# Mutating a nanobody against a Micromonospora flavin reductase

The starting design was a 121-residue nanobody (VHH) modelled against a flavin reductase from Micromonospora, or possibly one domain of it. All structures and binding changes described here were computed, not measured.

Target sequence: MSQDRHHLAGALPATGHLGRSPTWDCECCGEPWPCPPLRAIPTDRLDRSTLLPVVSYLMPTAIRDLRGRPEGPEPPEIVKRFLWFLPLRDAEARAIALRMRCLRRC

Starting nanobody: ELQLVESGGGLVQAGGSLTVSCAASGFIFFIYAMGWSRQAPGKERELVAGIYYDGDTKYADTVKGRFTISRDNAKNTLYLQMNSLKPEDTAMYYCARGGTPLSSFDDIDYWGQGTQVTVSG

This is the structural model for those sequences.
Amino acid sequence: MSQDRHHLAGALPATGHLGRSPTWDCECCGEPWPCPPLRAIPTDRLDRSTLLPVVSYLMPTAIRDLRGRPEGPEPPEIVKRFLWFLPLRDAEARAIALRMRCLRRC
Amino acid sequence: ELQLVESGGGLVQAGGSLTVSCAASGFIFFIYAMGWSRQAPGKERELVAGIYYDGDTKYADTVKGRFTISRDNAKNTLYLQMNSLKPEDTAMYYCARGGTPLSSFDDIDYWGQGTQVTVSG
């Protein structure tokens, strides 16, 4: 997991705004990752072809970490959070969430 | 509107080559696994090639080494290059989409109307 944070940094234009398991708070600003400064980056400035595989690799762990809280978000909400740069439909977010849960257990 | 439109089919001599294409629209193309299925007269439809969102590929044993699947995510287009064609490759070829984004090609939830490939000789 720590090694994948380095690859994530390479996929983003800004440095220092990385999320850390298990809280997934930004190491730089303390806000939930992806933090507001990252979310403010126009999507045409993001290298989606590099970012998508790295975030997809991290997402099963993020769902495990964040779902288990009583007030925590449902897995499709976590998917939309971590894939903020894609205009996912609700059905797509649900399908991704179900698949990521299966990978964690399968 | 979700659409998969195949093209490039035709008549080709045994040993020849042909490329079929699939233009995709109405969905976020690059997050889905895509593939080609074929159906010969009187036979069940079979998956011949698949390509995942990360570029990994798989092939049916009957076409391995002869067929190459590829995708152009900027053009939302899927390709199948078919070399060393045999009469038994004669079939309707269908572009297919995997049903789960960022996943394997476990289920097909949509495909096009197909393009006919006929191999003579």
């Amino acid at each position: 997991m720590s090694q994948d944070r380095h690859h994530l940094a390479g996929a983003l234009p800004a440095t220092g705004h990385l999320g850390r398991s298990p809280t997934w708070d930004c190491e730089c600003c303390g806000e939930p990752w992806p933090c507001p400064p990252l979310r403010a980056i126009p999507t045409d400035r993001l290298d989606r072809s590099t970012l998508l595989p790295v975030v997809s690799y991290l997402m099963p762990t993020a769902i495990r970490d964040l779902r288990g809280r009583p007030e925590g978000p449902e897995p499709p909400e976590i998917v939309k959070r971590f894939l903020w740069f894609l205009p996912l439909r609700d059905a797509e977010a649900r399908a991704i969430a179900l698949r990521m849960r299966c990978l964690r257990r399968c | 509107e979700l659409q998969l439109v195949e093209s490039g089919g035709g008549l080709v001599q045994a040993g020849g080559s042909l490329t079929v294409s699939c233009a995709a629209s109405g969905f976020i193309f690059f997050i889905y696994a895509m593939g080609w299925s074929r159906q010969a007269p009187g036979k069940e439809r079979e998956l011949v090639a698949g390509i995942y969102y990360d570029g990994d590929t798989k092939y049916a044993d009957t076409v391995k080494g002869r067929f190459t699947i590829s995708r152009d995510n900027a053009k939302n287009t899927l390709y199948l290059q078919m070399n060393s064609l045999k009469p038994e490759d004669t079939a309707m070829y269908y572009c297919a989409r995997g049903g789960t984004p960022l996943s394997s090609f476990d289920d097909i939830d949509y495909w096009g109307q197909g393009t006919q490939v006929t191999v003579s000789g």

Residues are numbered sequentially along each chain, not by an antibody scheme.

The nanobody sat across two helical stretches of the target and a neighbouring loop. In CDR1, I28 rested on target P87, F30 lay against target R48, L52 and L86, and Y32 hydrogen-bonded to target E92. In CDR3, T100, P101 and L102 together covered target L52, E92, A95 and I96, while S103 hydrogen-bonded to target R99.

Each trial made one mutation in the running best, initially this design.

## Trial 1: T100Y

The T100Y variant showed reduced predicted binding. The CDR3 threonine had rested on target A95, whereas the tyrosine variant could not be placed reliably. A large ring may fit poorly so close to the helix.

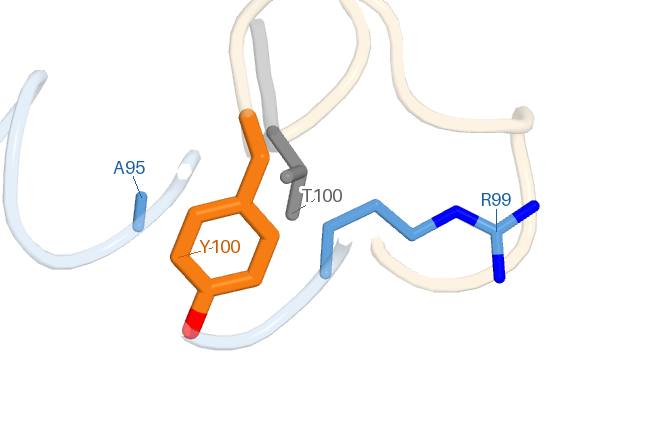
T100Y overlaid on the earlier pose, with the old side chain gray, the new one orange, and target A95 and R99 blue. In every panel, a dashed line is a polar contact in that particular model; the text goes by what most predictions agree on, which may be fewer bonds.

## Trial 2: Y53F

The Y53F variant performed worse than the running best in the prediction. Y53, in CDR2, had only grazed target L52 and S56, and removing its hydroxyl left the binding mode uncertain. Such faint contacts did not explain the loss.

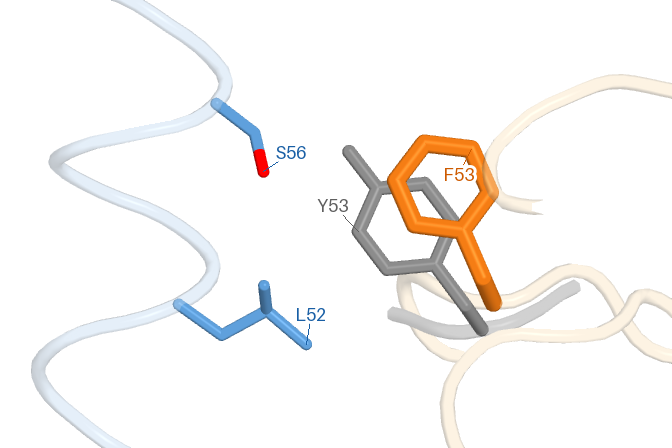
Y53F overlaid on the earlier pose, beside target L52 and S56.

## Trial 3: F30I

With F30I, the nanobody was predicted to far outperform the running best. Isoleucine touched the same target residues as phenylalanine: R48, L52 and L86. Elsewhere, framework N73 gained a hydrogen bond to target S49, binder P101 met target A95, and the backbone of binder L102 bonded to target R99.

The smaller hydrophobic side chain in CDR1 may have let the whole nanobody settle more snugly. F30I was carried forward.

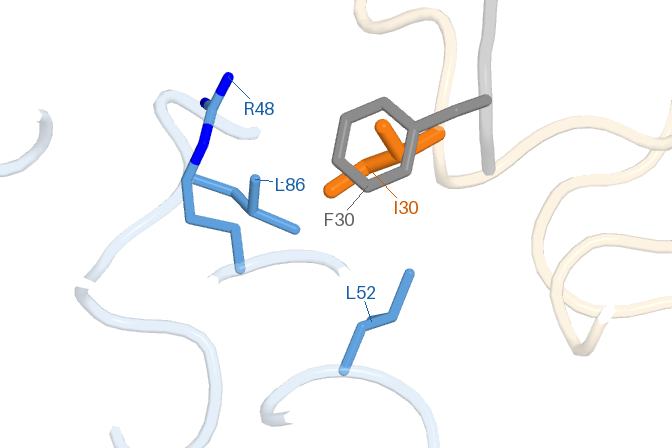
F30I among target R48, L52 and L86.

## Trial 4: Y53F

Y53F, now on the binder carrying I30, left computed binding about level with the running best. Phenylalanine kept the tyrosine's contact with target L52 and added S56. The hydroxyl seemed dispensable in this setting, unlike in trial 2, but Y53 stayed.

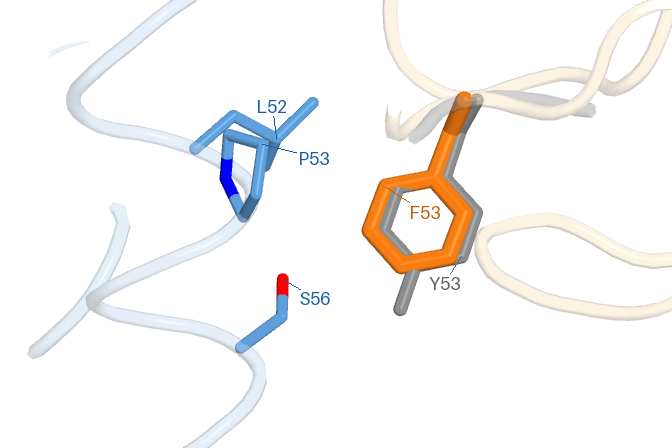
Y53F near target L52, P53 and S56.

## Trial 5: I30L

I30L made predicted binding essentially no different. Leucine held on to target R48 and L52 while trading L86 for S49. The two isomers apparently filled the site comparably here, and I30 was retained.

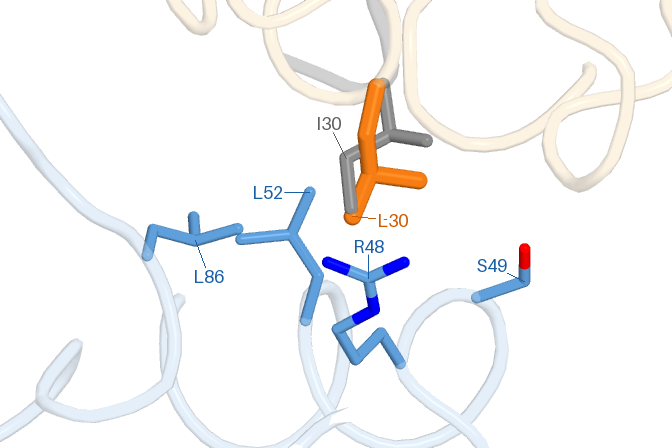
I30L among target R48, S49, L52 and L86.

## Trial 6: P101K

The P101K variant showed sharply reduced binding in the model. The CDR3 proline had nestled against target A95 and I96, and no dependable arrangement emerged with lysine. A long, charged side chain probably suited this nonpolar patch poorly, and the loop may have missed proline's rigidity.

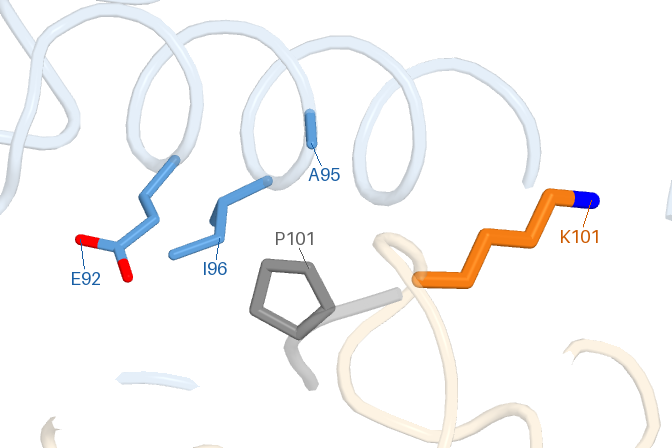
P101K superimposed on the earlier pose, with target E92, A95 and I96.

## Trial 7: L102Y

The L102Y variant was predicted to perform on par with the running best. In CDR3, tyrosine gave up target L52 but kept I96 and the backbone bond to R99. It also hydrogen-bonded to target S56 and pressed against S56, R99 and M100.

Binder Y53 gained target S56, while binder P101 lost target A95. The gains and losses seemingly cancelled, and L102 stayed.

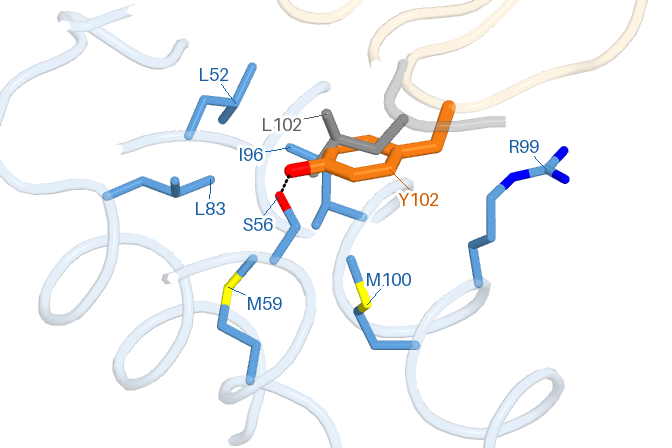
L102Y with target residues including L52, S56, I96, R99 and M100.

## Trial 8: I28T

With I28T, the design outperformed the running best in predicted binding. Isoleucine had simply leaned on P87 and L88 in the target loop. Threonine kept the L88 contact, hydrogen-bonded to the P87 backbone, and bonded to target E92 through both its side chain and its backbone. Binder I31 also reached target L88, and binder L102 reached target M100.

Threonine is branched like isoleucine, but its hydroxyl can donate and accept hydrogen bonds, which probably suited these polar partners. I28T joined F30I in the running best.

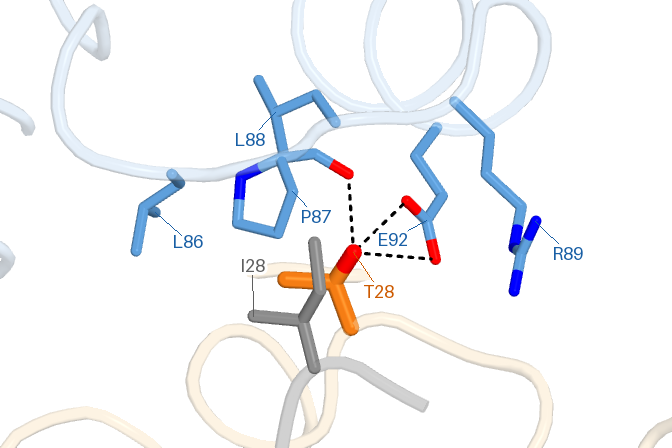
I28T beside target L86, P87, L88, R89 and E92.

## Trial 9: Y32L

Y32L on the binder sent computed binding far below the running best. By now this CDR1 tyrosine only brushed target E92, and leucine made no lasting contact. The backbone bond from binder G26 to target R89 disappeared, as did the contact of binder L102 with target M100. The ring may therefore have acted indirectly, by supporting the binding loops.

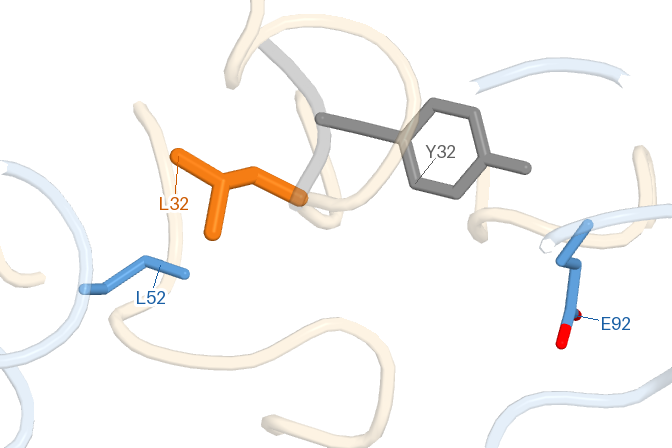
Y32L with target L52 and E92.

## Trial 10: L102Y

L102Y, this time alongside T28, made predicted binding weaker. Tyrosine again bonded to target S56 and left L52, but leucine already reached target M100, so the larger residue perhaps had less to add. Binder S103 lost its packing against target R99. New contacts from binder I31 to target L52 and from binder Y32 to target E92 did not compensate.

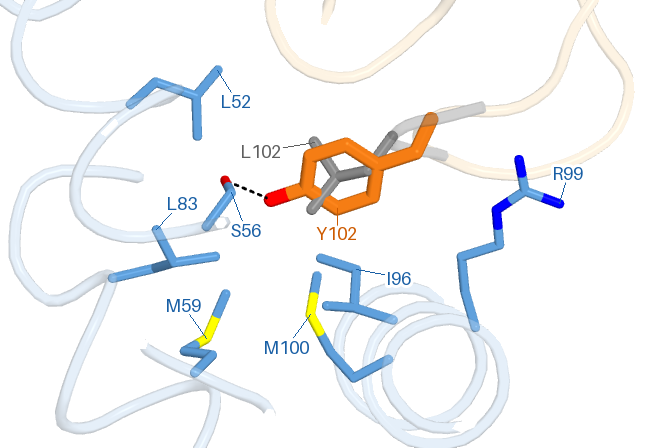
L102Y in the T28 design, near target L52, S56, I96, R99 and M100.

## Trial 11: F27S

The F27S variant showed lower predicted binding. F27, in CDR1, had only skimmed target R89 and E92, and serine skimmed E92 alone. Although binder Y32 gained a hydrogen bond to E92, binder Y53 lost target P53 and binder L102 lost its backbone bond to target R99. These distant changes suggested that the ring helped position the loops.

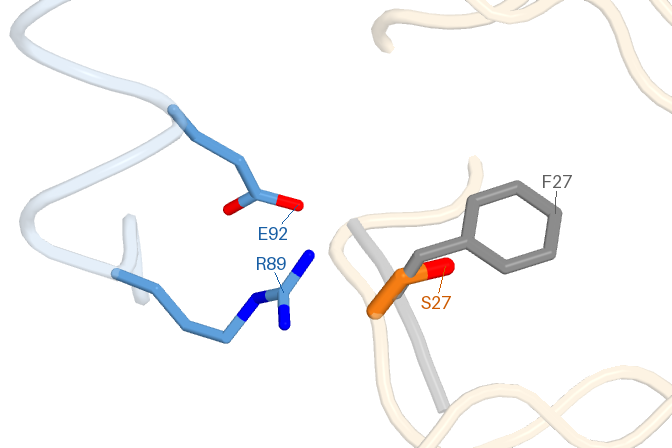
F27S near target R89 and E92.

## Trial 12: P101S

The P101S variant performed far worse than the running best in the model. Proline had covered target A95 and I96, while serine yielded no trustworthy pose. Since small, neutral serine fared badly just as lysine had, the likelier common cause was losing proline's nonpolar ring and backbone constraint.

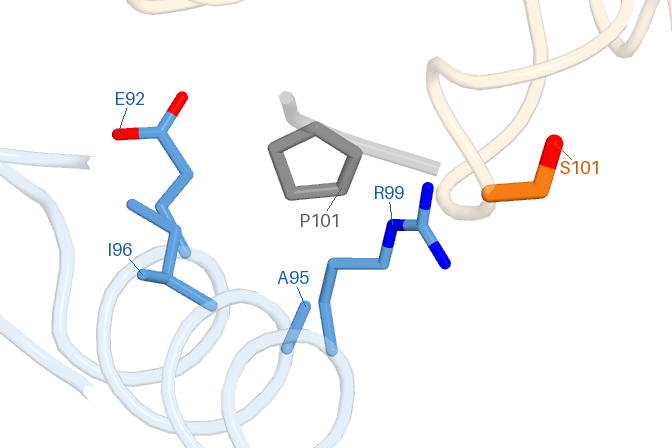
P101S overlaid on the earlier pose, with target E92, A95, I96 and R99.

## Trial 13: I30L

With I30L added to the T28 design, predicted binding fell far short of the running best. Leucine touched target L52 and L86 but lost R48, which it had kept in trial 5. Anchoring CDR1 through T28 may have left less freedom to accommodate a differently branched side chain.

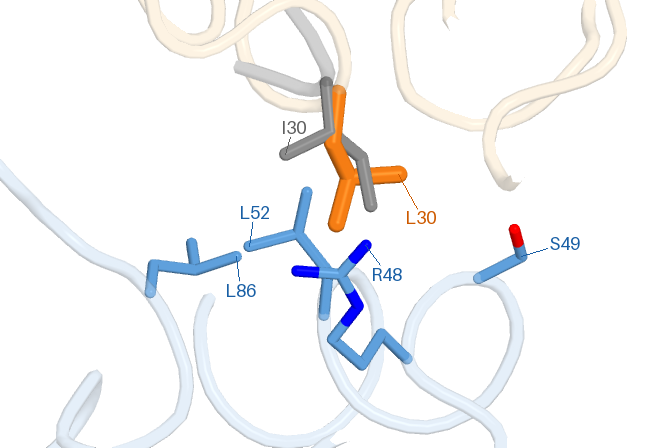
I30L in the T28 design, among target R48, S49, L52 and L86.

## Trial 14: T28V

T28V on the binder brought computed binding down. Valine lay against target L86, P87, L88 and E92 but made none of threonine's hydrogen bonds, and binder L102 lost target M100. Because valine has nearly the same shape, with a methyl replacing the hydroxyl, this comparison pointed to hydrogen bonding as threonine's advantage.

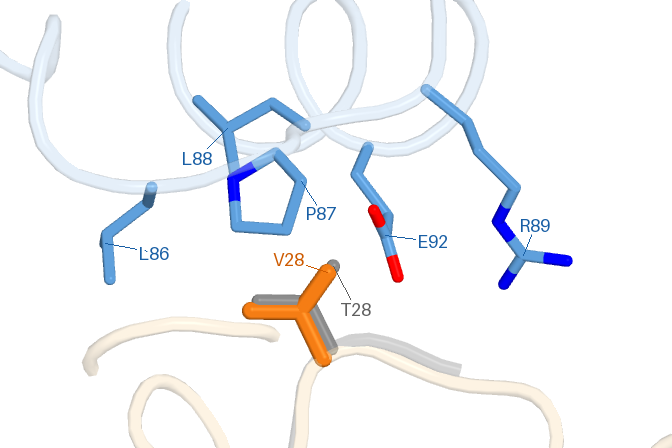
T28V beside target L86, P87, L88, R89 and E92.

## Trial 15: T28Y

T28Y made predicted binding much weaker. Threonine had bridged target P87 and E92, whereas the tyrosine variant found no convincing placement. Its hydroxyl, at the far end of a bulky ring, probably could not serve the same partners.

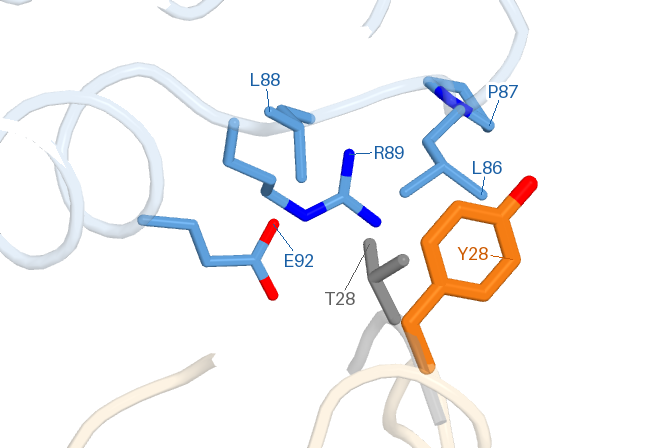
T28Y superimposed on the earlier pose, with target L86 to R89 and E92.

## Trial 16: T28A

The T28A variant showed greatly reduced binding in the prediction. Alanine only grazed target E92, giving up both threonine's hydrogen bonds and its contact with target L88. Binder G26 also lost its bond to target R89, although binder Y32 gained one to E92. Losing packing as well as polarity may explain why alanine cost more than valine.

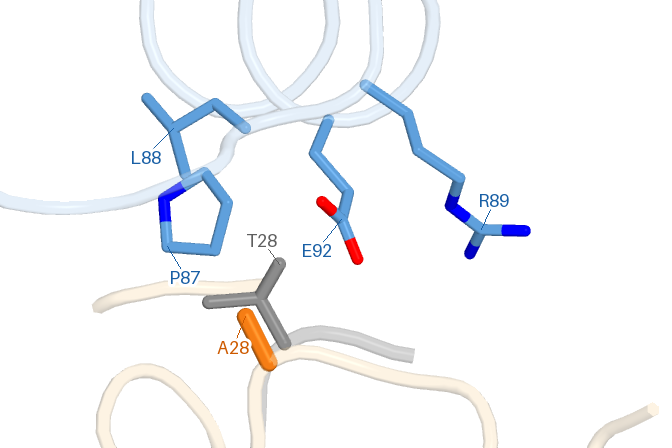
T28A near target P87, L88, R89 and E92.

## Trial 17: Y53L

The Y53L variant was predicted to perform far worse than the running best. Tyrosine had spanned target L52 and P53, while leucine hardly reached L52. Binder D54 lost target P53, and binder N73 lost its hydrogen bond to target S49. Together with trial 4, this suggested that a broad aromatic ring helped seat CDR2 on the helix.

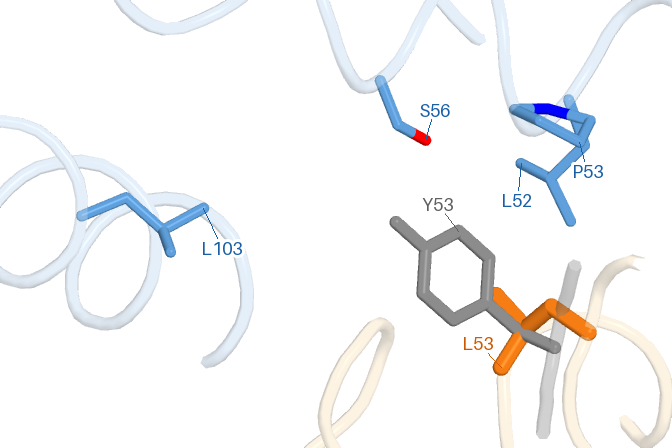
Y53L with target L52, P53, S56 and L103.

## The overall best design

The best design carried F30I and I28T. Its predicted binding was far better than that of the starting design, and its interface was modelled with moderate confidence.

Final nanobody: ELQLVESGGGLVQAGGSLTVSCAASGFTFIIYAMGWSRQAPGKERELVAGIYYDGDTKYADTVKGRFTISRDNAKNTLYLQMNSLKPEDTAMYYCARGGTPLSSFDDIDYWGQGTQVTVSG

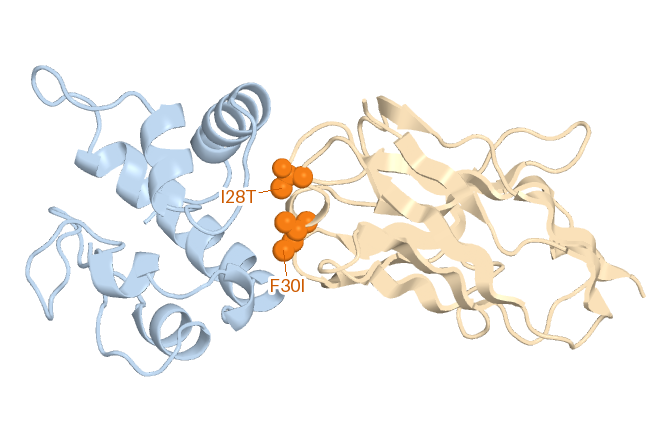
The final complex, with the target pale blue, the nanobody pale orange, and the mutated side chains T28 and I30 as orange spheres.

## What this target wants from a binder

In CDR1, the predictions favored two compact, branched residues. Threonine at 28 supplied hydrogen bonds to target E92 and the P87 backbone, and isoleucine at 30 fitted against target R48, L52 and L86. In CDR3, they favored proline at 101 over target A95 and I96, and leucine at 102 between target L52, I96 and M100, with its backbone bonded to R99. An aromatic residue at binder position 53, most consistently tyrosine, covered target L52 and P53, while framework N73 bonded to target R48 and S49.

The predictions disfavored tyrosine at binder positions 28 and 100, removing the hydroxyl at 28, and replacing P101. They also argued for keeping the binder's F27 and Y32 rings despite their scant contact with the target. I30L and L102Y were tolerated before T28 arrived but lowered predicted binding afterwards, so neither was favored alongside it.